How does a small helical protein grip a surface that is both greasy and strongly positive? The target, a recombinase (possibly one domain of it), sets this problem for a 78-residue minibinder. Everything below about structure or binding is inferred by computation, not observed in an experiment.

Target sequence: MPYYIKRKPKKKEKPFPLFDKAGVKIKKKPDLVAKLDKVFSRYIRLRDCMPNGYFRCISCGKIKPYEQADCGHFHSRRHMATRFDEDNAHAECKSCNRFSADHLIHYEKNLKSKIGQQRFDKLAWKAGQTKKWADFELIELTKYYKALGDKLSKEKGL

Starting binder sequence: QTVFDKMSPRNQELLLRAAEFYAKNGFSSSGSSPEEDDAYDKIEDLIEEADSEDSSSLISDSDMDKLEELLNALEAKQ

Predicted structure:
């Protein structure tokens, strides 16, 4: 499900303090999606981090400290079918993820090299599908990726 | 205290403008281009970081200039 933001405050929502002060209420992502996003992002950043605490950005190829890694998505998070797909998510530096208008051109080339053409094509097909995540699925994936991230964190000292 | 609370008034206003735009347009991928989808992801990321209490988070004036460029480009396509 795409992230839903309302223009008017919802009286029964717990607003983020920052946006409540400004009189703008932004509907949080559903709690379960937000939880999964966090553990999934951490897992991906750890997966792609070398033992020395550095990662190679999927887009620009530069090597940077782990702390500068985002979980970059090739197909936008707006496509829920691929939001939590490990082939769609790779460590990407903040410069590319946040500020490069053309980072996806480089991302595409390097993604094809990393996962191969067949998995790349399957991912593209999957991104076009509609997926409504059941609460049970989100809960199970959250447990799964939290455990994987905890294991990698211990192994890598991060 | 959130990252947003520490921002300049100009940057706070720009982020709220982005949040309102995201509220109107961010929930449908129908008819959007990959470039538009990417811009929405960037806006979502900045909104979430700004709403965090992460003291190590750094949203710079350069970051906010890029947000303004993205927002202007998206609004021009409306």
């Amino acid at each position: 499900m795409p992230y839903y933001i309302k223009r008017k405050p919802k009286k029964k929502e717990k607003p983020f303090p920052l946006f409540d002060k400004a009189g703008v209420k932004i509907k949080k992502k559903p709690d379960l999606v937000a939880k999964l996003d966090k553990v999934f992002s951490r897992y991906i950043r750890l997966r792609d981090c070398m033992p020395n605490g550095y990662f190679r950005c999927i887009s620009c190829g530069k090597i940077k400290p782990y702390e500068q890694a985002d979980c970059g998505h090739f197909h936008s998070r707006r496509h829920m079918a691929t939001r939590f797909d490990e082939d769609n998510a790779h460590a990407e530096c903040k410069s590319c993820n946040r500020f490069s208008a053309d980072h996806l051109i480089h991302y595409e080339k390097n993604l094809k090299s990393k996962i191969g053409q067949q998995r790349f094509d399957k991912l593209a097909w999957k991104a076009g599908q509609t997926k409504k995540w059941a609460d049970f699925e989100l809960i199970e994936l959250t447990k799964y990726y939290k455990a994987l991230g905890d294991k990698l964190s211990k192994e890598k000292g991060l | 205290q959130t990252v947003f609370d520490k921002m300049s008034p100009r940057n706070q206003e720009l982020l709220l403008r982005a949040a309102e735009f995201y509220a109107k347009n961010g929930f449908s991928s129908s008819g959007s281009s990959p470039e538009e989808d990417d811009a929405y992801d960037k806006i979502e990321d900045l909104i979430e970081e700004a709403d965090s209490e992460d003291s190590s988070s750094l949203i710079s004036d350069s970051d906010m200039d890029k947000l303004e460029e993205l927002l202007n480009a998206l609004e021009a396509k409306q």

The target site has a nonpolar part, with Phe16, Leu18, Phe19 and Ala22 on one side and Phe99 and Leu104 on another. Around it lie many positive side chains, among them Lys21, Lys27, Lys29, Arg77, Arg78 and Arg98. Negative charge is scarce: Asp70 and Glu108. A binder has to cover the first group and answer the second. The starting binder is the first parent sequence, and each mutant is compared with the parent sequence of its moment.

### Mutant 1: Asp5 and Lys42

The substitutions are p.Asp5Trp, in a loop, and p.Lys42Asn, on helix 2. In the parent sequence, Asp5 forms a salt bridge with target Lys21. Lys42 packs on Arg98 and hydrogen-bonds to His103 and the backbone of Ser100. Is the double mutant an improvement over the parent sequence for binding the target?

Result: No, it is predicted to be a large step backward, and the parent sequence stands. The complex can't be placed reliably, so no new contacts can be read. Losing the charge of Asp5 and the length of Lys42 may both matter, but the pair can't be separated.

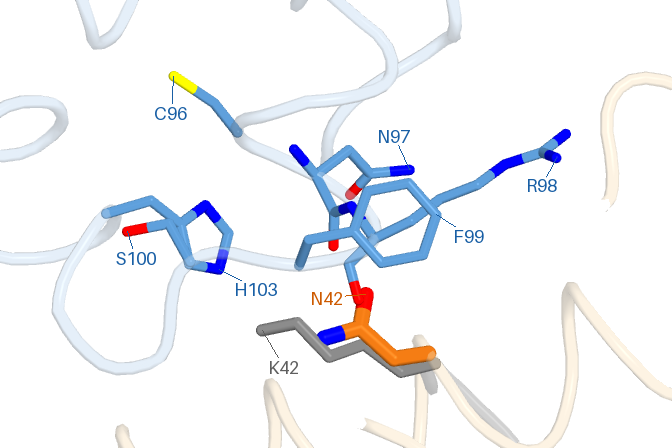
p.Lys42Asn laid onto the earlier design's pose, with the old side chain gray, the new one orange and target residues including Arg98, Ser100 and His103 blue. Here and below, any dashes link polar atoms that lie close in one sampled model; the text follows the consensus of the predictions, so the two can differ.

### Mutant 2: Pro34

The substitution is p.Pro34Arg, on helix 2, where Pro34 has no lasting contact with the target. Would it leave the binder binding the target any differently from the parent sequence?

Result: Yes, more strongly, by prediction, and p.Pro34Arg joins the parent sequence. Arg34 packs on Leu104 and forms a salt bridge with Glu108. The likely reason is charge: a positive side chain now meets one of the site's few acids.

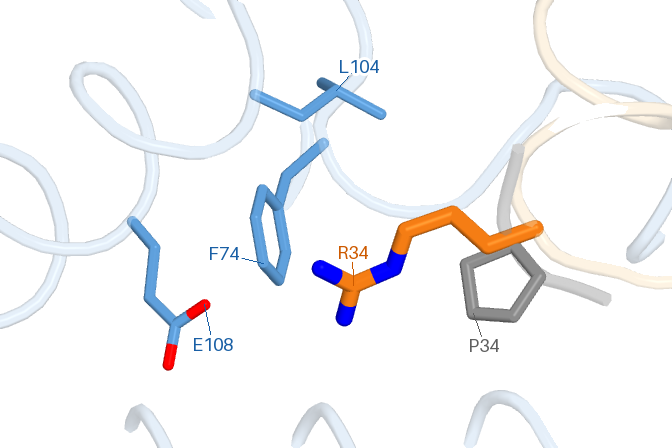
p.Pro34Arg beside target residues Phe74, Leu104 and Glu108.

### Mutant 3: Asp38, Glu48 and Asp63

The substitutions are p.Asp38Ala and p.Glu48Asp on helix 2, and p.Asp63Asn on helix 3. Asp38 hydrogen-bonds to target His103 and packs on His103 and Leu104, Glu48 forms a salt bridge with Lys29, and Asp63 packs on Phe99. Does this triple mutant damage the interface?

Result: Yes, predicted binding likely suffers, and the parent sequence is kept. Ala38 makes only slight contact with Leu104, Asp48 only just reaches Lys29, and Asn63 still packs on Phe99. Shorter side chains at 38 and 48 plausibly give up polar contacts, though the share of each is unknown.

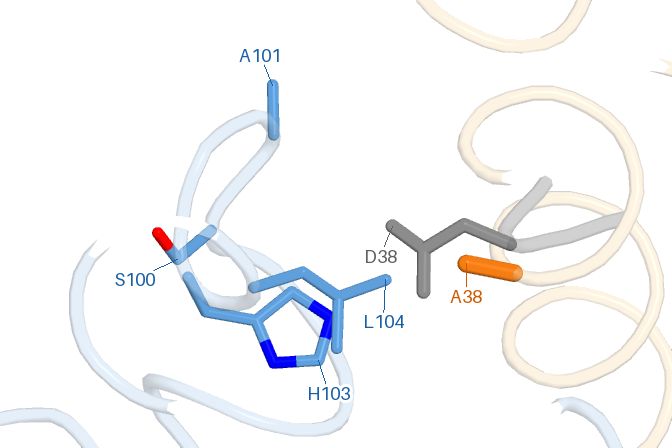
p.Asp38Ala beside target residues Ser100, Ala101, His103 and Leu104.

### Mutant 4: Asp45 and Asp51

The substitutions are p.Asp45Asn and p.Asp51Glu, both on helix 2. Asp45 forms a salt bridge with target Arg77 and hydrogen-bonds to Asn97, although it also lies near the like-charged Asp70. Asp51 packs on Phe16. Does the pair leave binding unchanged?

Result: No, predicted binding goes down, and the parent sequence remains. Asn45 keeps a hydrogen bond to Arg77 but has no charge to offer it, while Glu51 makes only marginal contact with Ile26. Either change could be responsible.

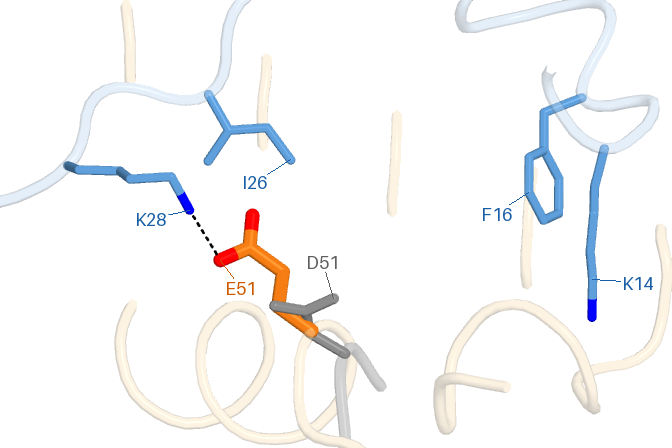
p.Asp51Glu beside target residues Lys14, Phe16, Ile26 and Lys28.

### Mutant 5: Asp37, Tyr40 and Asp41

The substitutions are p.Asp37Tyr, p.Tyr40Trp and p.Asp41Thr, all on helix 2. Asp37 forms a salt bridge with target Arg78 and hydrogen-bonds to His79. Tyr40 packs on Arg78. Asp41 packs on Ser76 and Arg77 and hydrogen-bonds to both. Is the triple mutant better than the parent sequence?

Result: No, the prediction is a large step backward, and the parent sequence is unchanged. No dependable placement emerges, so the new contacts are unknown. Two negative charges facing arginines disappear together, which is a likely contributor.

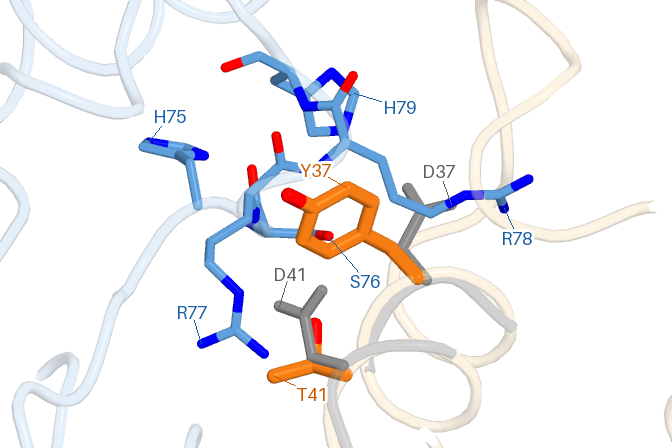
p.Asp37Tyr and p.Asp41Thr laid onto the earlier design's pose, near target residues Ser76, Arg77, Arg78 and His79.

### Mutant 6: Asp45

The substitution is p.Asp45Asn, now by itself. Asp45 still has its salt bridge with target Arg77, its hydrogen bond to Asn97 and its uneasy closeness to Asp70. Would the mutant bind any differently from the parent sequence?

Result: Yes, much more weakly, by prediction, so Asp45 stays. Asn45 hydrogen-bonds to Arg77, and the binder's Asp41 gains a salt bridge with the same arginine, yet this doesn't compensate. The lost negative charge at 45 is the likely cause.

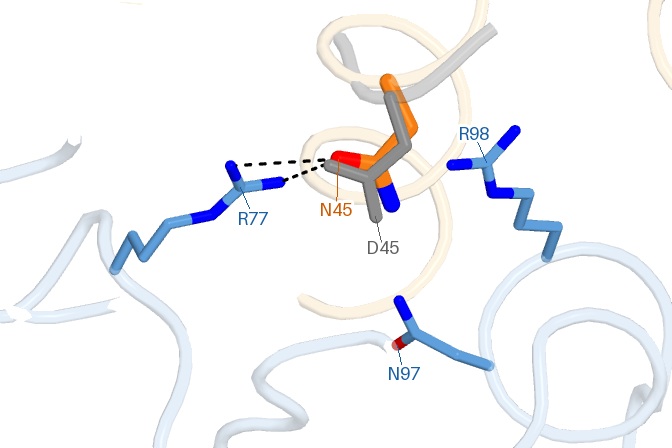
p.Asp45Asn beside target residues Arg77, Asn97 and Arg98.

### Mutant 7: Asp51 and Leu70

The substitutions are p.Asp51Glu, on helix 2, and p.Leu70Ile, on helix 3. Asp51 packs on target Phe16, and Leu70 has no lasting target contact. Is the interface damaged?

Result: No, binding likely holds in the prediction, and the parent sequence carries on. Glu51 packs on Pro17 and Leu18 and hydrogen-bonds to the backbone of Leu18. Ile70 still touches nothing steadily. Both substitutions conserve character, acid for acid and aliphatic for aliphatic, which fits the small effect.

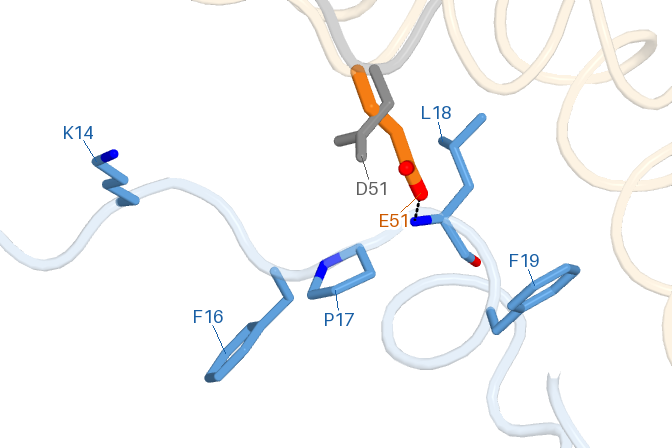
p.Asp51Glu beside target residues Phe16, Pro17, Leu18 and Phe19.

### Mutant 8: Phe27, Asp37 and Leu46

The substitutions are p.Phe27Tyr, in a loop, and p.Asp37Ala and p.Leu46Val, on helix 2. Phe27 packs on target Tyr3 and Lys29, Asp37 has its salt bridge with Arg78, and Leu46 has no steady contact. Does the triple mutant leave binding unchanged?

Result: No, predicted binding goes up, and all three substitutions enter the parent sequence. Tyr27 packs on Ile26 and Lys27 and hydrogen-bonds to the backbone of Lys27. Val46 packs on Arg98 and Phe99, while Ala37 has little contact left. The new contacts at 27 and 46 may outweigh the lost salt bridge, but the three can't be credited separately.

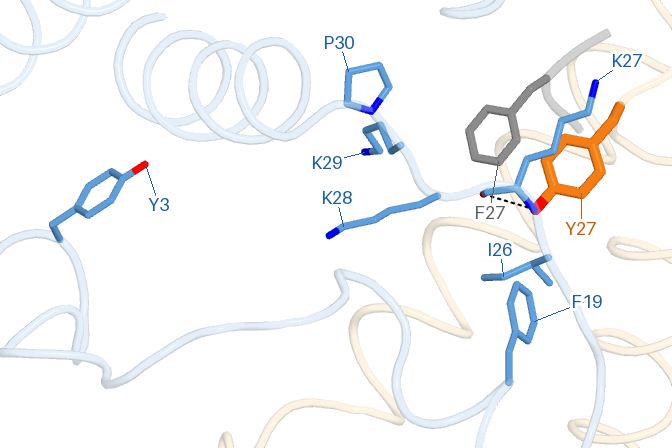
p.Phe27Tyr beside target residues Tyr3, Ile26, Lys27 and Lys29.

### Mutant 9: Ala19, Tyr27 and Asp51

The substitutions are p.Ala19Leu on helix 1, p.Tyr27His in the loop and p.Asp51Ser on helix 2. Ala19 packs on target Phe19, Tyr27 holds Ile26 and Lys27, and Asp51 packs on Pro17 and Leu18 with a hydrogen bond to the backbone of Leu18. Is this an improvement?

Result: No, it is predicted to be on par, and the parent sequence stays. Leu19 adds packing on Leu18, His27 retains only faint contact, and Ser51 packs on Phe16. Gains and losses may cancel.

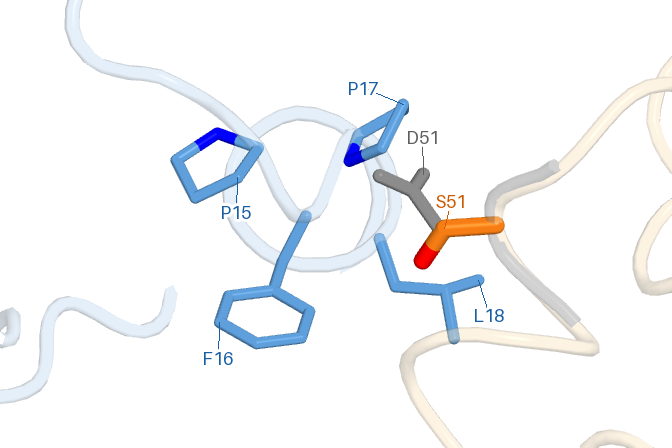
p.Asp51Ser beside target residues Pro15, Phe16, Pro17 and Leu18.

### Mutant 10: Ile47

The substitution is p.Ile47Met, on helix 2, where Ile47 packs on target Phe16, Leu18 and Phe19. Would it change how well the binder binds?

Result: No, essentially not, by prediction, so Ile47 remains. Met47 packs on Phe16 and Phe19. One nonpolar side chain replaces another, which probably explains the even result.

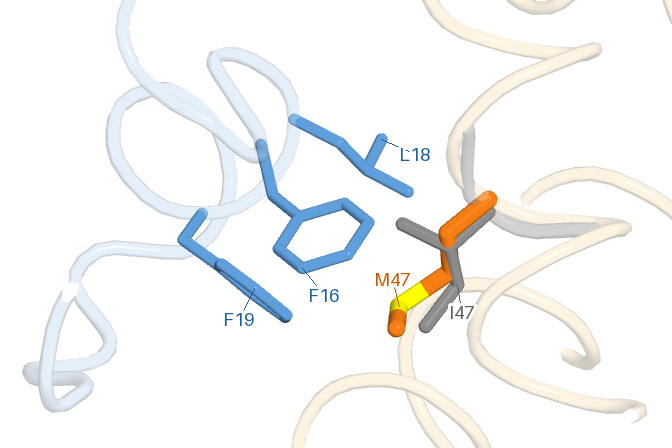
p.Ile47Met beside target residues Phe16, Leu18 and Phe19.

### Mutant 11: Phe4

The substitution is p.Phe4Tyr, in the first loop, where Phe4 packs on target Leu18. Does it damage the interface?

Result: No, predicted binding likely holds, and Phe4 is kept. Tyr4 packs on both Leu18 and Lys21. The aromatic ring is retained, a plausible reason for so little change.

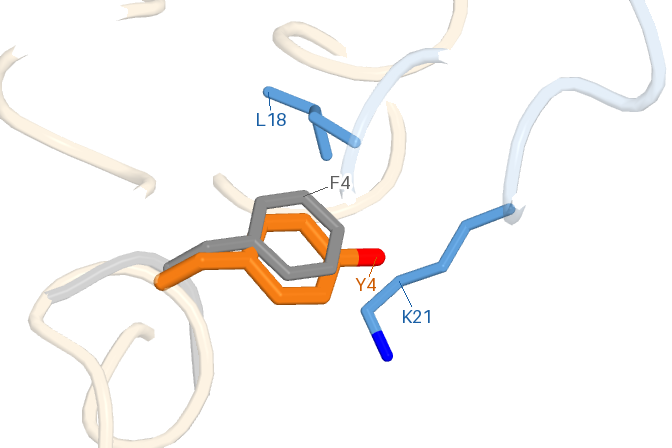
p.Phe4Tyr beside target residues Leu18 and Lys21.

### Mutant 12: Glu49

The substitution is p.Glu49Arg, on helix 2. Glu49 forms salt bridges with target Lys94 and Arg98 and packs on Arg98. Does binding stay unchanged?

Result: No, predicted binding goes down by a large margin, and Glu49 stays. Arg49 lies near Arg98, so two positive charges probably repel where opposite charges had paired.

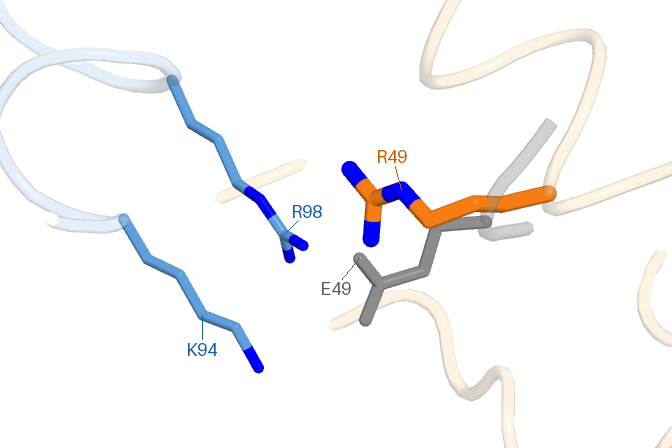
p.Glu49Arg beside target residues Lys94 and Arg98.

### Mutant 13: Glu20 and Glu49

The substitutions are p.Glu20Ile, on helix 1, and p.Glu49Gln, on helix 2. Glu20 packs on target Val24, and Glu49 has the salt bridges just described. Is the pair an improvement over the parent sequence?

Result: Yes, a predicted improvement, and both substitutions are carried forward. Ile20 still packs on Val24, and Gln49 packs on and hydrogen-bonds to Arg98. A nonpolar side chain suits Val24, which may help, but the contributions aren't isolated.

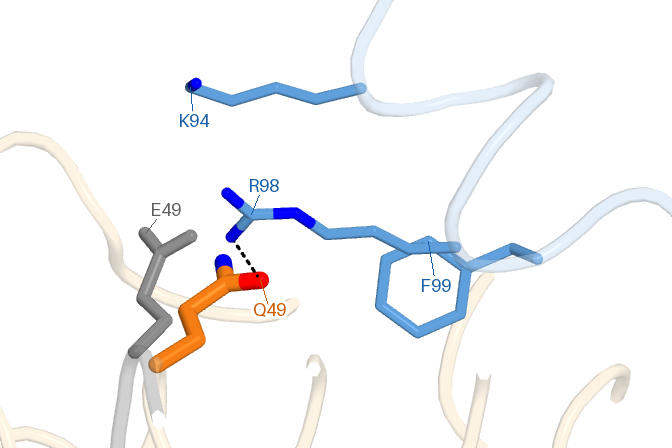
p.Glu49Gln beside target residues Lys94, Arg98 and Phe99.

### Mutant 14: Gln49 and Asp51

The substitutions are p.Gln49Glu, which restores the earlier residue, and p.Asp51Asn, both on helix 2. Gln49 packs on and hydrogen-bonds to target Arg98. Asp51 packs on Phe16, Pro17 and Leu18 and hydrogen-bonds to the backbone of Leu18. Would this mutant bind any differently?

Result: Yes, more weakly, by prediction, and the parent sequence holds. Glu49 regains a salt bridge with Arg98, while Asn51 keeps its packing on Phe16 and Pro17 only. The contacts don't settle which substitution costs more.

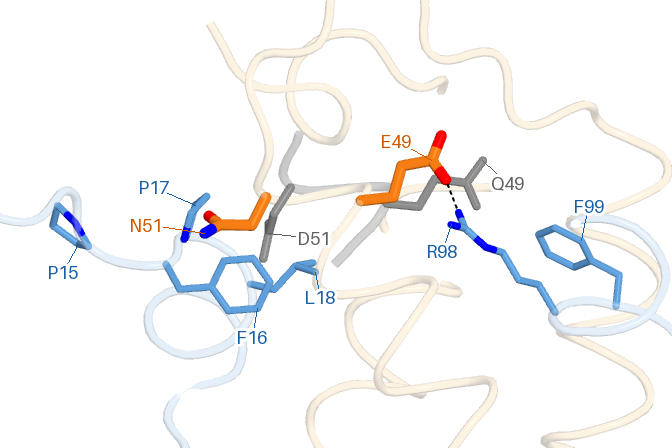
p.Gln49Glu and p.Asp51Asn beside target residues Phe16, Pro17, Leu18 and Arg98.

### Mutant 15: Gln49

The substitution is p.Gln49Phe, at the same helix 2 position, where Gln49 packs on and hydrogen-bonds to target Arg98. Is the interface damaged?

Result: Yes, predicted binding likely suffers, and heavily, so Gln49 stays. The binder settles in a different position, and Phe49 has no steady target contact. A nonpolar ring can't replace the side chain's hydrogen bond, a likely part of the loss.

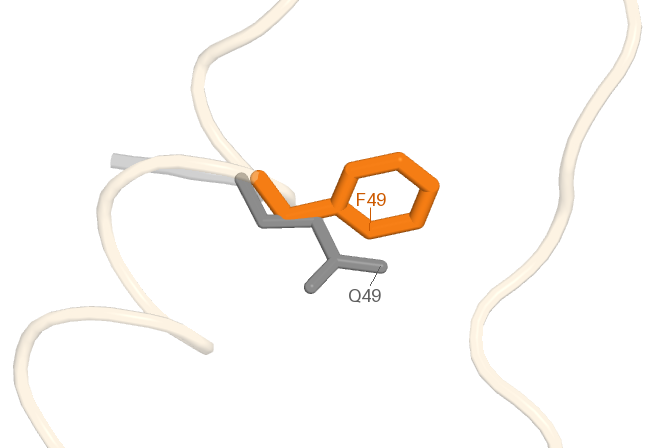
p.Gln49Phe with the old binder laid onto the new pose, where no target residue is close enough to be drawn.

### Mutant 16: Leu15, Ala23 and Tyr27

The substitutions are p.Leu15Trp and p.Ala23Trp, on helix 1, and p.Tyr27Glu, in the loop. Leu15 packs on target Leu18, Ala23 on Val24, and Tyr27 on Ile26 and Lys27, with a hydrogen bond to the backbone of Lys27. Does binding stay the same?

Result: No, predicted binding goes down sharply, and the parent sequence is retained. The binder shifts: Trp15 loses steady contact, Trp23 packs on Glu13, Lys14 and Pro15, and Glu27 makes only weak contacts. Two much larger side chains on helix 1 may not fit the old arrangement, though Glu27 could also contribute.

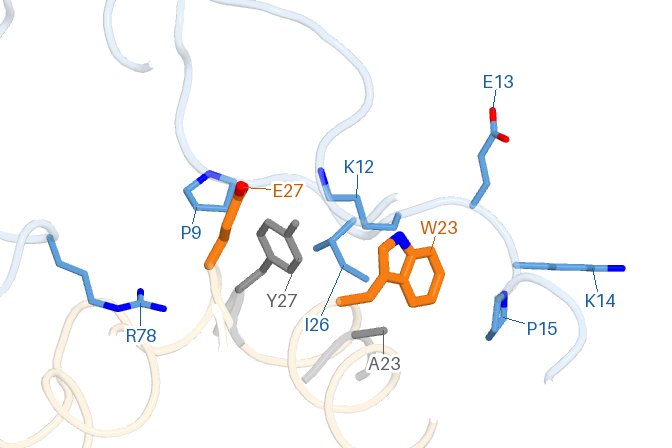
p.Ala23Trp and p.Tyr27Glu beside target residues Glu13, Lys14, Pro15, Ile26 and Arg78.

### Mutant 17: Tyr22 and Arg34

The substitutions are p.Tyr22Ile, on helix 1, and p.Arg34Gln, on helix 2. Tyr22 packs on target Phe19, and Arg34 packs on Phe74 and Leu104. Is the double mutant an improvement?

Result: No, it is a predicted step backward, and the parent sequence is final. Ile22 still packs on Phe19, but Gln34 keeps only Leu104. The shorter, uncharged side chain at 34 may be a cause, though Tyr22 changes too.

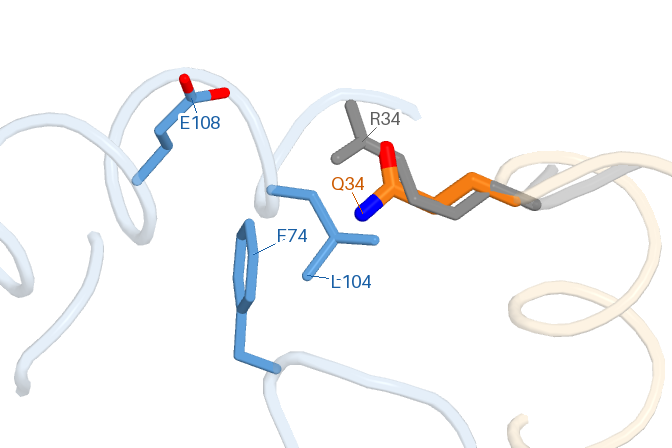
p.Arg34Gln beside target residues Phe74, Leu104 and Glu108.

### What this target wants

The best design overall carries p.Pro34Arg, p.Phe27Tyr, p.Asp37Ala, p.Leu46Val, p.Glu20Ile and p.Glu49Gln, and its predicted binding is far stronger than that of the starting binder.

Final binder sequence: QTVFDKMSPRNQELLLRAAIFYAKNGYSSSGSSREEADAYDKIEDVIEQADSEDSSSLISDSDMDKLEELLNALEAKQ

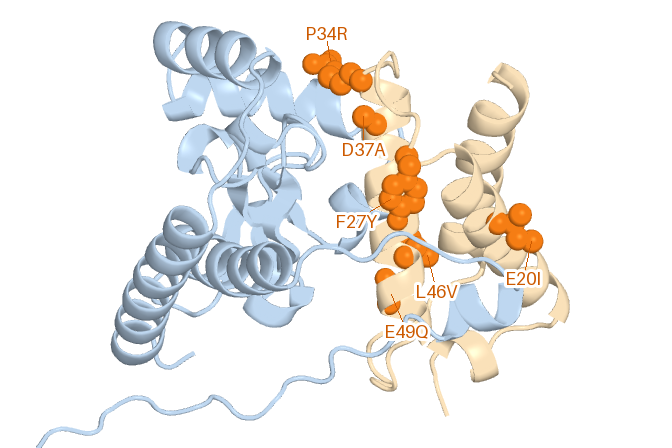
The whole final complex, with the target pale blue, the binder pale orange and the side chains that differ from the start as orange spheres.

The predictions favor a nonpolar face on the binder against target Leu18, Phe19 and Val24. Phe4, Leu15, Leu16, Ala19, Ile20 and Ile47 supply it. Like-for-like swaps at 4 and 47 make little difference, while tryptophans at 15 and 23 appear only in a mutant that fails badly.

On helix 2, the clearest requirement is an acid at 45, facing Arg77. Position 49, facing Arg98, favors a polar side chain that isn't positive: arginine and phenylalanine each cost a great deal alone, while the preference for glutamine over glutamate rests on paired changes. Arginine at 34 is favored over proline. Asp38, Asp41 and Lys42 also look worth keeping, though they were changed only in company.

Not every acid matters equally. Asp37 is given up within an improved mutant, and position 51 tolerates glutamate or serine in mutants that hold level. At 27, tyrosine arrives with a gain, but its own share is unproven. The predictions therefore advise matching charge where a partner is close, keeping the greasy face well fitted, and avoiding positive charge beside Arg98.